The target is listed as histone H5/double-stranded RNA-specific adenosine deaminase (human), and its sequence may represent a single domain: GSHMASHPTYSEMIAAAIRAEGEGGGSSRQSIQAYIKSHYKVGHNKKEINRVLYSLLAAGVLKQTKGVPGSWALAK

The starting binder is a nanobody: DVQLVESGGGSVQAGGSLRLSCAASGKTFGLRMVGWFRQAPGKEREGVAAGDLRDGTTYYADSVKGRFTVSLDNAENTVYLQMNSLKPEDTALYYCAASRFPFSSTGSPELYVYWGQGTQVTVSS

Predicted structure:
Amino acid sequence: GSHMASHPTYSEMIAAAIRAEGEGGGSSRQSIQAYIKSHYKVGHNKKEINRVLYSLLAAGVLKQTKGVPGSWALAK
Amino acid sequence: DVQLVESGGGSVQAGGSLRLSCAASGKTFGLRMVGWFRQAPGKEREGVAAGDLRDGTTYYADSVKGRFTVSLDNAENTVYLQMNSLKPEDTALYYCAASRFPFSSTGSPELYVYWGQGTQVTVSS
Repeated sequence: GSHMASHPTYSEMIAAAIRAEGEGGGSSRQSIQAYIKSHYKVGHNKKEINRVLYSLLAAGVLKQTKGVPGSWALAK
Repeated sequence: DVQLVESGGGSVQAGGSLRLSCAASGKTFGLRMVGWFRQAPGKEREGVAAGDLRDGTTYYADSVKGRFTVSLDNAENTVYLQMNSLKPEDTALYYCAASRFPFSSTGSPELYVYWGQGTQVTVSS
């Protein structure tokens, strides 16, 4: 069940976006943003999405696909 | 830099209870979410319950709601899962996991950075 929040946390939404795109060598920040905008009630959040992407990268939750700059994938 | 150790697993008859513990050590500052996951043979790992260490909010999978309770002991760096009214379908390897990121659900496994080795729960009919 959902709480009073109108959307999941950014880490949750980013993971969902990457999973939905599936096997394809990663997701761009733009495709992640488009997915989030179309599936959740969030405002303009390019800076927040980018900030959380790099935080998740630093923590080892995400990786960038080798040879494809700005392509994001789940590390596992 | 964070180590999680589960204990309390075992065998029990249907309808019985077990209490699992997850002790955290190492660089525990900044941990936000602690979750319980389970994996039965041939099935995907699924979120069971989770707690937010910052504000105490708890989350549960629908299949365990009303039967399982998460409690948090920040002073002991320990999280508990009280499992009541156990069913054979609860048989699984139970894992404790932790993340430094907030969730508004049990979260998915890929969002959790730190994992315990698991403790087996077997519920016989």

The site includes the target's helical residues Ser11, Glu12, Ala15, Ala16, Arg19, Ser55, Leu56 and Ala59, strand residue Leu74, and loop residues Pro8, Thr9, Val61 and Lys76. The nanobody reaches it through its third binding loop, CDR3. Numbering is sequential along each chain, with no antibody scheme, and every residue named above 100 is the binder's.

Each round is compared with the incumbent, the best design so far. All structures and shifts in binding are computed predictions, untested by experiment.

In round 1, what does Ser108→Trp do to the starting design?

Result: The variant ranks higher and becomes the incumbent. Serine hydrogen-bonds to the target's Arg19, whereas tryptophan lies across Glu12, Ala15, Ala16 and Arg19. The small alanines probably leave room for its broad ring against the helix. Nearby, Phe103 gains contact with Ser11 and Ser105 gains a backbone hydrogen bond to Glu12, while Pro102 loses its backbone bond to Ser11.

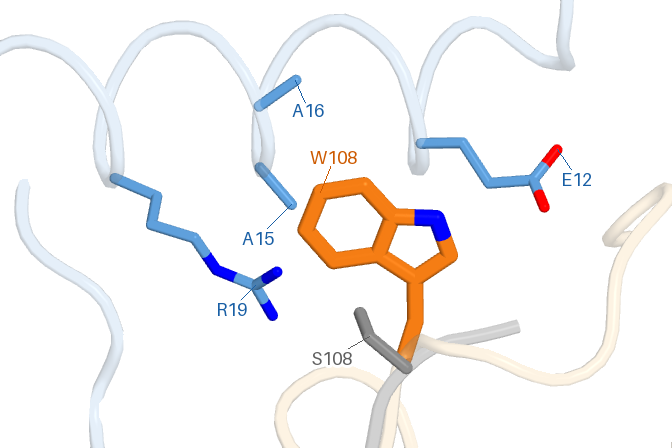
Ser108→Trp, with the old side chain gray, the new one orange, and target residues Glu12, Ala15, Ala16 and Arg19 blue. Dashes in these pictures mark polar contacts in a single prediction; the text goes by what most predictions agree on, which may be fewer bonds.

How do Phe103→Tyr and Glu110→Tyr fare together in round 2?

Result: The pair ranks far lower. In the incumbent, Phe103 rests on the target's Ser11 and Glu12, while Glu110 forms a salt bridge with Arg19 and touches Leu74. The variant cannot be placed reliably. Losing the charge pair is a plausible cause, but either mutation could be responsible.

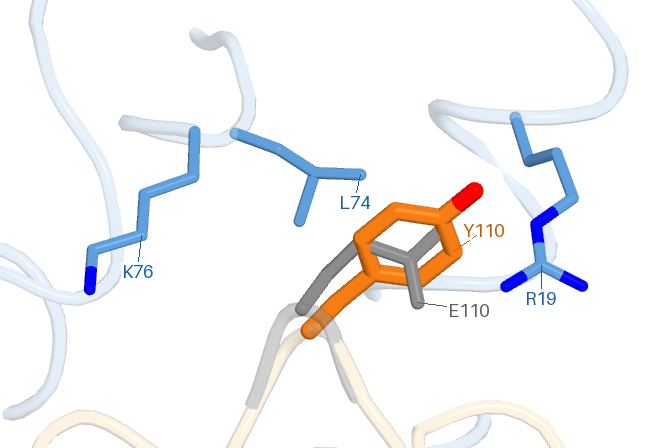
Glu110→Tyr, overlaid on the incumbent's pose, with target residues Arg19, Leu74 and Lys76.

What follows from Phe101→Leu in round 3?

Result: This design ranks far lower. Phenylalanine covers the target's Ser55, Leu56 and Ala59, and with leucine no dependable complex emerges. Both are hydrophobic, so the patch may need the ring's reach or flat face.

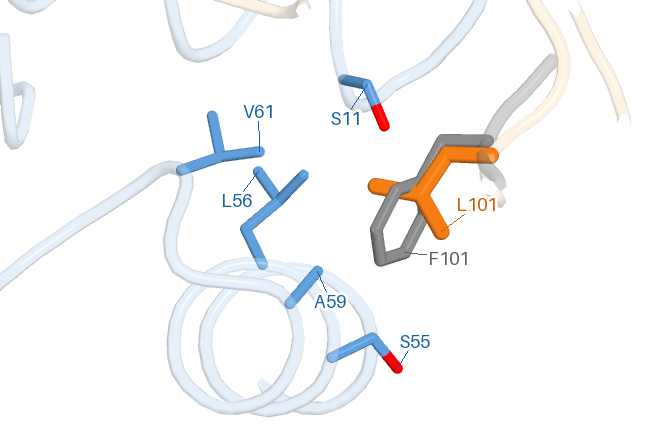
Phe101→Leu beside target residues Ser55, Leu56 and Ala59.

Where does Leu111→Asn place the design in round 4?

Result: Far lower than the incumbent. Leucine nestles against the target's Ser11, Glu12 and Ala15, while the variant's position is uncertain. Asparagine is similar in size but polar, and probably suits the carbon surfaces of this helix poorly.

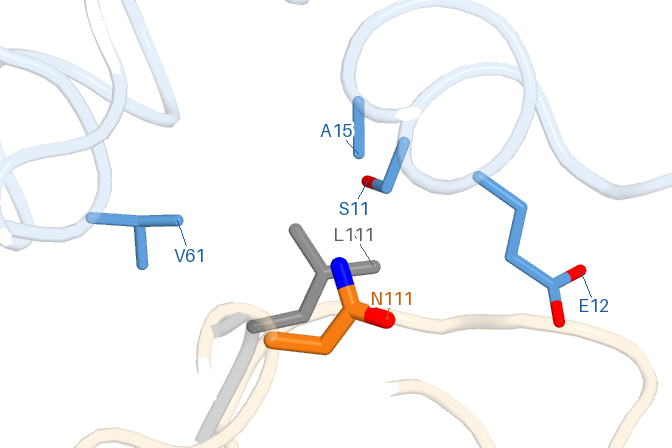
Leu111→Asn, overlaid on the incumbent's pose, with target residues Ser11, Glu12 and Ala15.

In round 5, how does Phe103→Leu compare?

Result: It ranks higher, and Leu103 joins Trp108 in the incumbent. Phenylalanine touches the target's Ser11 and Glu12, whereas leucine keeps only Glu12. The smaller side chain may fit more comfortably, though the contacts alone do not explain the gain.

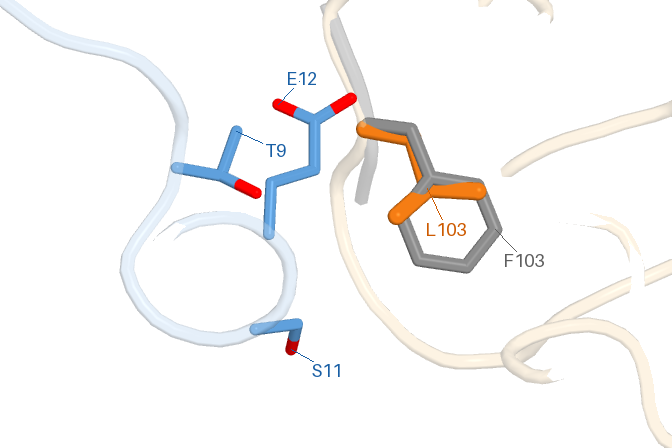
Phe103→Leu near target residues Thr9, Ser11 and Glu12.

What happens with Trp108→Gln in round 6?

Result: Glutamine ranks far lower. The ring that spans the target's Glu12, Ala15, Ala16 and Arg19 is gone, and no trustworthy arrangement is found. A flexible, polar side chain presumably cannot supply the same packing surface.

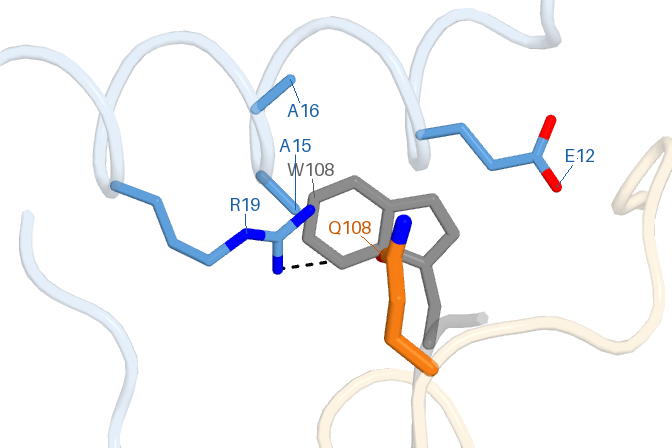
Trp108→Gln with target residues Glu12, Ala15, Ala16 and Arg19.

How does round 7 turn out, with Leu103→Tyr and Ser105→Thr?

Result: The combination ranks far lower. Tyrosine touches the target's Ser11 as well as Glu12, threonine preserves serine's hydrogen bonds to Glu12, and Leu111 loses contact with Ser11. These modest shifts hardly account for so large a drop. Tyr103 also appears in round 2, but is not isolated in either.

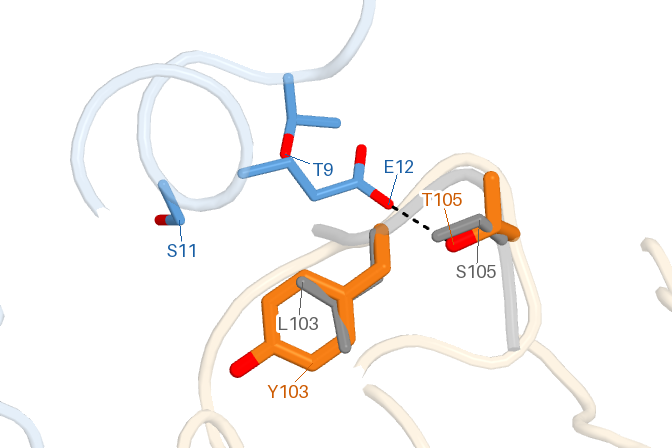
Leu103→Tyr and Ser105→Thr beside target residues Thr9, Ser11 and Glu12.

What is the effect of Pro102→Leu in round 8?

Result: The mutation ranks lower. Leucine retains the backbone hydrogen bond to the target's Thr9 and also leans against that residue, so lost contact is no explanation. Proline restricts the backbone and may help hold CDR3 in shape.

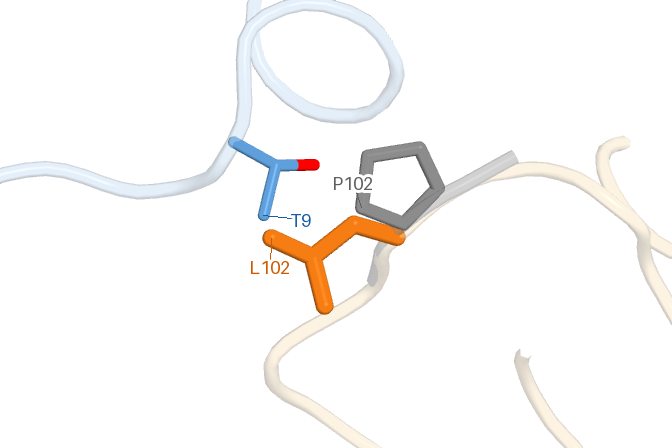
Pro102→Leu next to target residue Thr9.

In round 9, what comes of Gly107→Ala with Val113→Ala?

Result: Together they rank higher, and both enter the incumbent. Before and after, position 107 only grazes the target's Arg19, and position 113 only brushes Ala59 and Val61. The contacts leave the gain unexplained. An effect on loop shape is possible, and neither mutation can be credited separately.

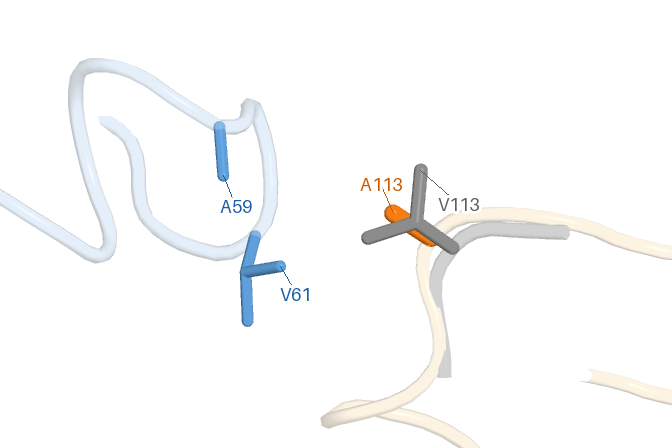
Val113→Ala near target residues Ala59 and Val61.

How does Leu103→Phe fare in round 10?

Result: Restoring phenylalanine ranks lower. It regains the target's Ser11 while keeping Glu12, yet leucine is preferred, as in round 5. An added contact need not improve predicted binding.

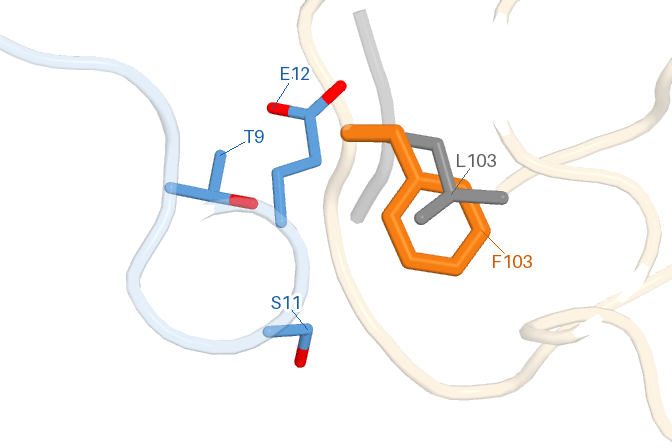
Leu103→Phe with target residues Thr9, Ser11 and Glu12.

Where does Trp108→Ala land in round 11?

Result: It ranks far lower, and its placement on the target is unresolved. A methyl group cannot cover the stretch from Glu12 to Arg19 as tryptophan does, which suggests that nonpolar character needs sufficient size here.

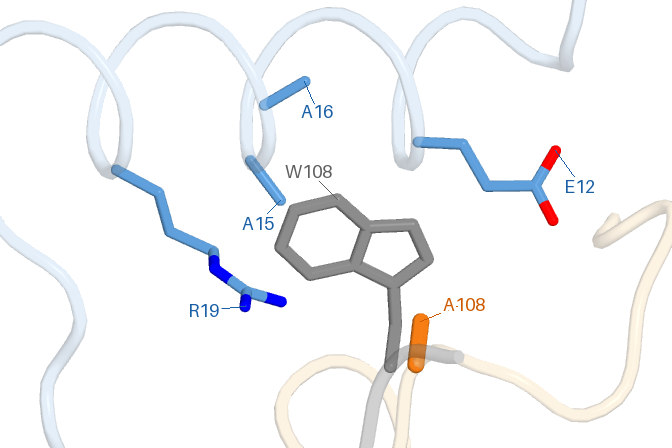
Trp108→Ala beside target residues Glu12, Ala15, Ala16 and Arg19.

What does Leu103→Pro bring in round 12?

Result: A far lower rank. Leucine rests on the target's Glu12, but the proline variant yields no reliable complex. Proline removes a backbone NH and constrains the chain, which could disturb the neighbouring Ser104 and Ser105 as they bond to Glu12.

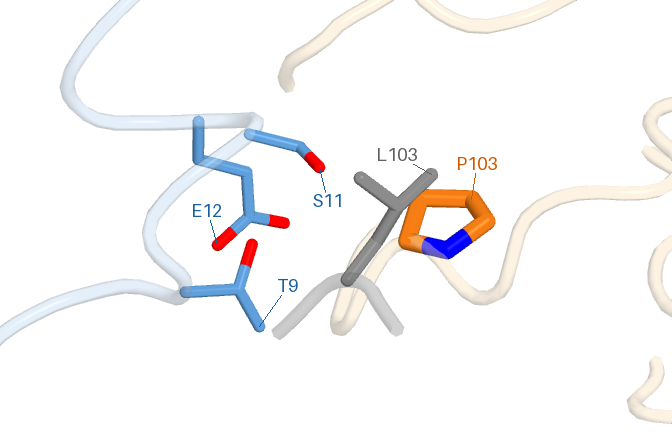
Leu103→Pro near target residues Thr9, Ser11 and Glu12.

In round 13, how do Leu103→Met and Ser105→Ala compare with the incumbent?

Result: They rank lower. Methionine keeps leucine's contact with the target's Glu12. Alanine keeps the backbone hydrogen bond to Glu12 but lacks the hydroxyl for the side-chain bond. That loss may be the cost, although methionine could contribute.

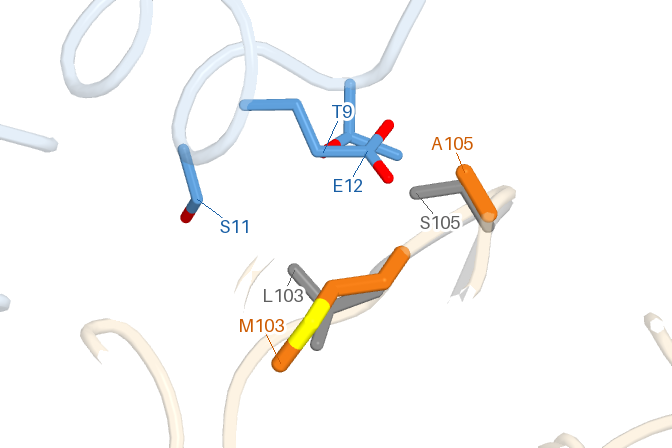
Leu103→Met and Ser105→Ala with target residues Thr9, Ser11 and Glu12.

What happens when round 14 combines Ala107→Trp and Trp108→Tyr?

Result: The variant ranks far lower, with no credible docked structure. Ala107 only skims the target's Arg19, while Trp108 lies along the helix. Added bulk at 107 might crowd the loop, or the smaller ring at 108 might cover too little.

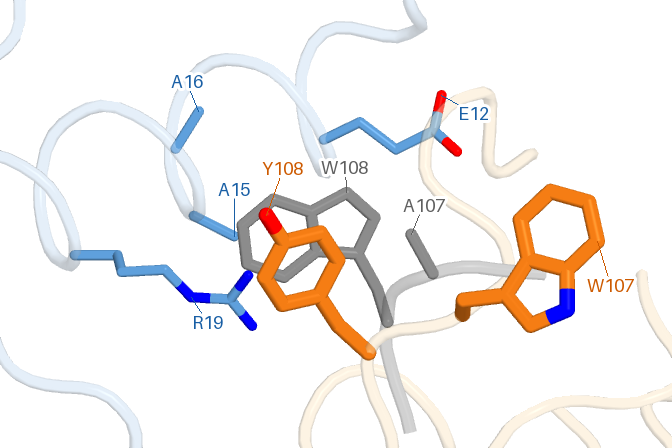
Ala107→Trp and Trp108→Tyr, overlaid on the incumbent's pose, with target residues Glu12, Ala15, Ala16 and Arg19.

How does the design respond to Glu110→Ile in round 15?

Result: It ranks far lower. Glutamate pairs with the target's Arg19 and touches Leu74, while isoleucine's contacts cannot be established. An uncharged side chain cannot form that salt bridge, so this single mutation supports the charge explanation suggested in round 2.

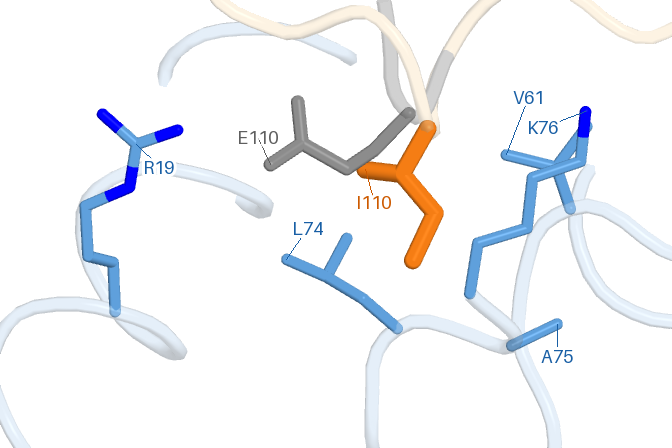
Glu110→Ile, overlaid on the incumbent's pose, with target residues Arg19, Leu74 and Lys76.

In round 16, where does Trp108→His stand?

Result: Histidine ranks far lower. It still meets the target's Glu12 but no longer covers Ala15, Ala16 or Arg19. Its smaller, more polar ring apparently cannot span this face of the helix.

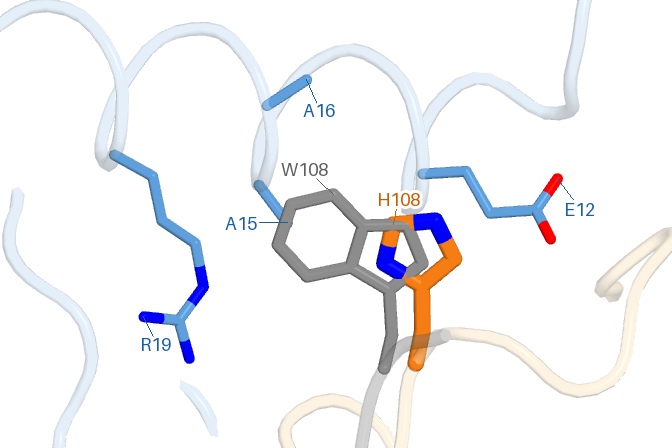
Trp108→His beside target residues Glu12, Ala15, Ala16 and Arg19.

What do Pro102→Tyr and Ser104→Asn do in round 17?

Result: This pair ranks far lower and leaves the binding geometry uncertain. In the incumbent, Pro102 touches the target's Thr9 and makes a backbone hydrogen bond to it, while Ser104 bonds to Glu12 through backbone and side chain. Either larger replacement could upset this arrangement.

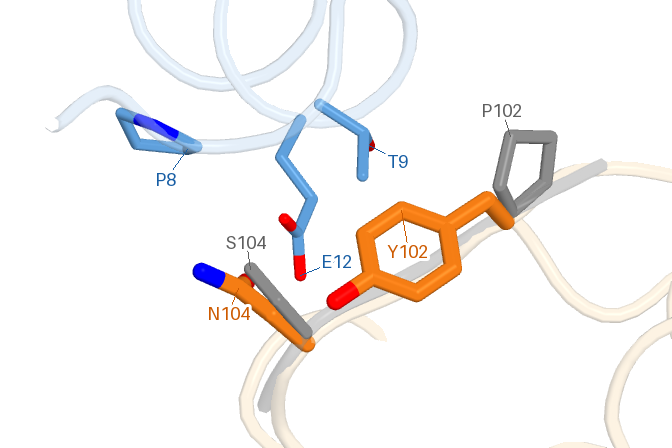
Pro102→Tyr and Ser104→Asn, overlaid on the incumbent's pose, with target residues Pro8, Thr9 and Glu12.

How does Leu111→Ser turn out in round 18?

Result: Serine ranks far lower, and the nanobody sits differently on the target. Leucine's packing against Ser11, Glu12 and Ala15 gives way to contact with Glu12 and a hydrogen bond to its backbone. As with asparagine, a polar group seems a poor substitute for hydrophobic bulk.

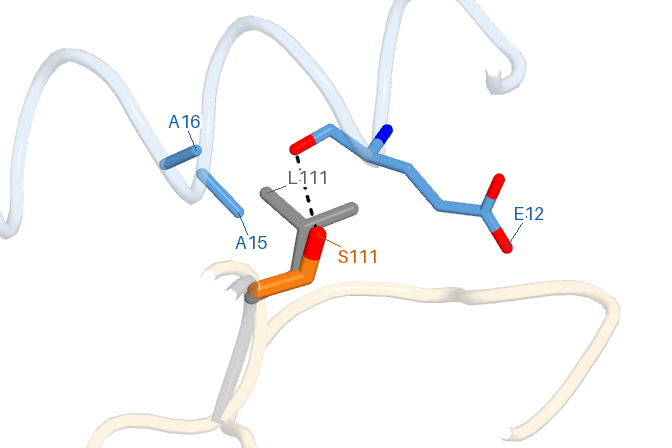
Leu111→Ser, with the incumbent overlaid on the variant's pose, near target residues Glu12, Ala15 and Ala16.

In round 19, what follows from Phe101→Tyr and Pro102→Asn?

Result: The design ranks far lower, and no convincing complex is predicted. Tyrosine adds a hydroxyl to the ring that covers the target's Ser55, Leu56 and Ala59, while asparagine removes proline's rigidity beside Thr9. Either change might be costly.

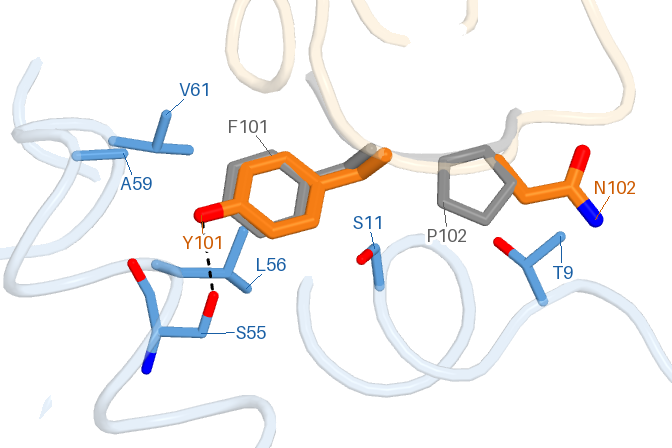
Phe101→Tyr and Pro102→Asn with target residues Thr9, Ser55, Leu56 and Ala59.

The best design overall is the incumbent from round 9, carrying Phe103→Leu, Gly107→Ala, Ser108→Trp and Val113→Ala. It ranks far higher than the start, and its interface is predicted with confidence.

Its sequence is: DVQLVESGGGSVQAGGSLRLSCAASGKTFGLRMVGWFRQAPGKEREGVAAGDLRDGTTYYADSVKGRFTVSLDNAENTVYLQMNSLKPEDTALYYCAASRFPLSSTAWPELYAYWGQGTQVTVSS

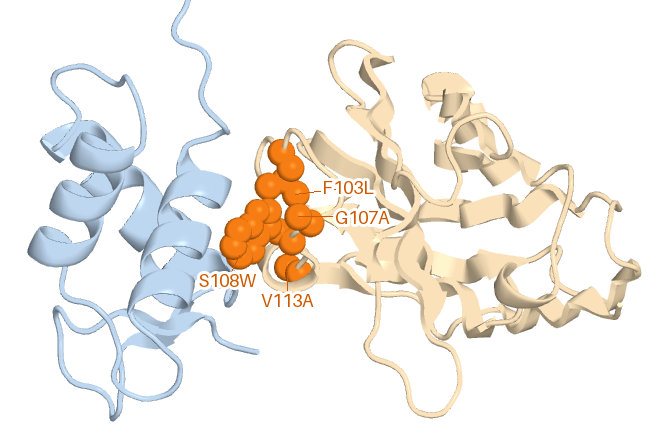
The final complex, with the target pale blue, the binder pale orange, and side chains that differ from the start as orange spheres.

Against this target, the predictions favor hydrophobic packing combined with specific polar partners. Tryptophan at binder position 108 covers the target helix from Glu12 to Arg19, leucine at 111 meets Ser11, Glu12 and Ala15, and phenylalanine at 101 covers Ser55, Leu56 and Ala59. Glutamate at 110 supplies a negative charge for Arg19, and serines at 104 and 105 hydrogen-bond to Glu12. Proline is preferred at 102, beside Thr9, and leucine at 103, against Glu12. Alanines at the peripheral positions 107 and 113 are favored as a pair.

The predictions argue against shrinking Trp108, making 111 polar, removing the charge at 110, placing leucine at 101 or 102, and placing proline or phenylalanine at 103. Tyrosine at 103 and replacements for Ser104 or Ser105 also call for caution, although that evidence comes only from paired mutations.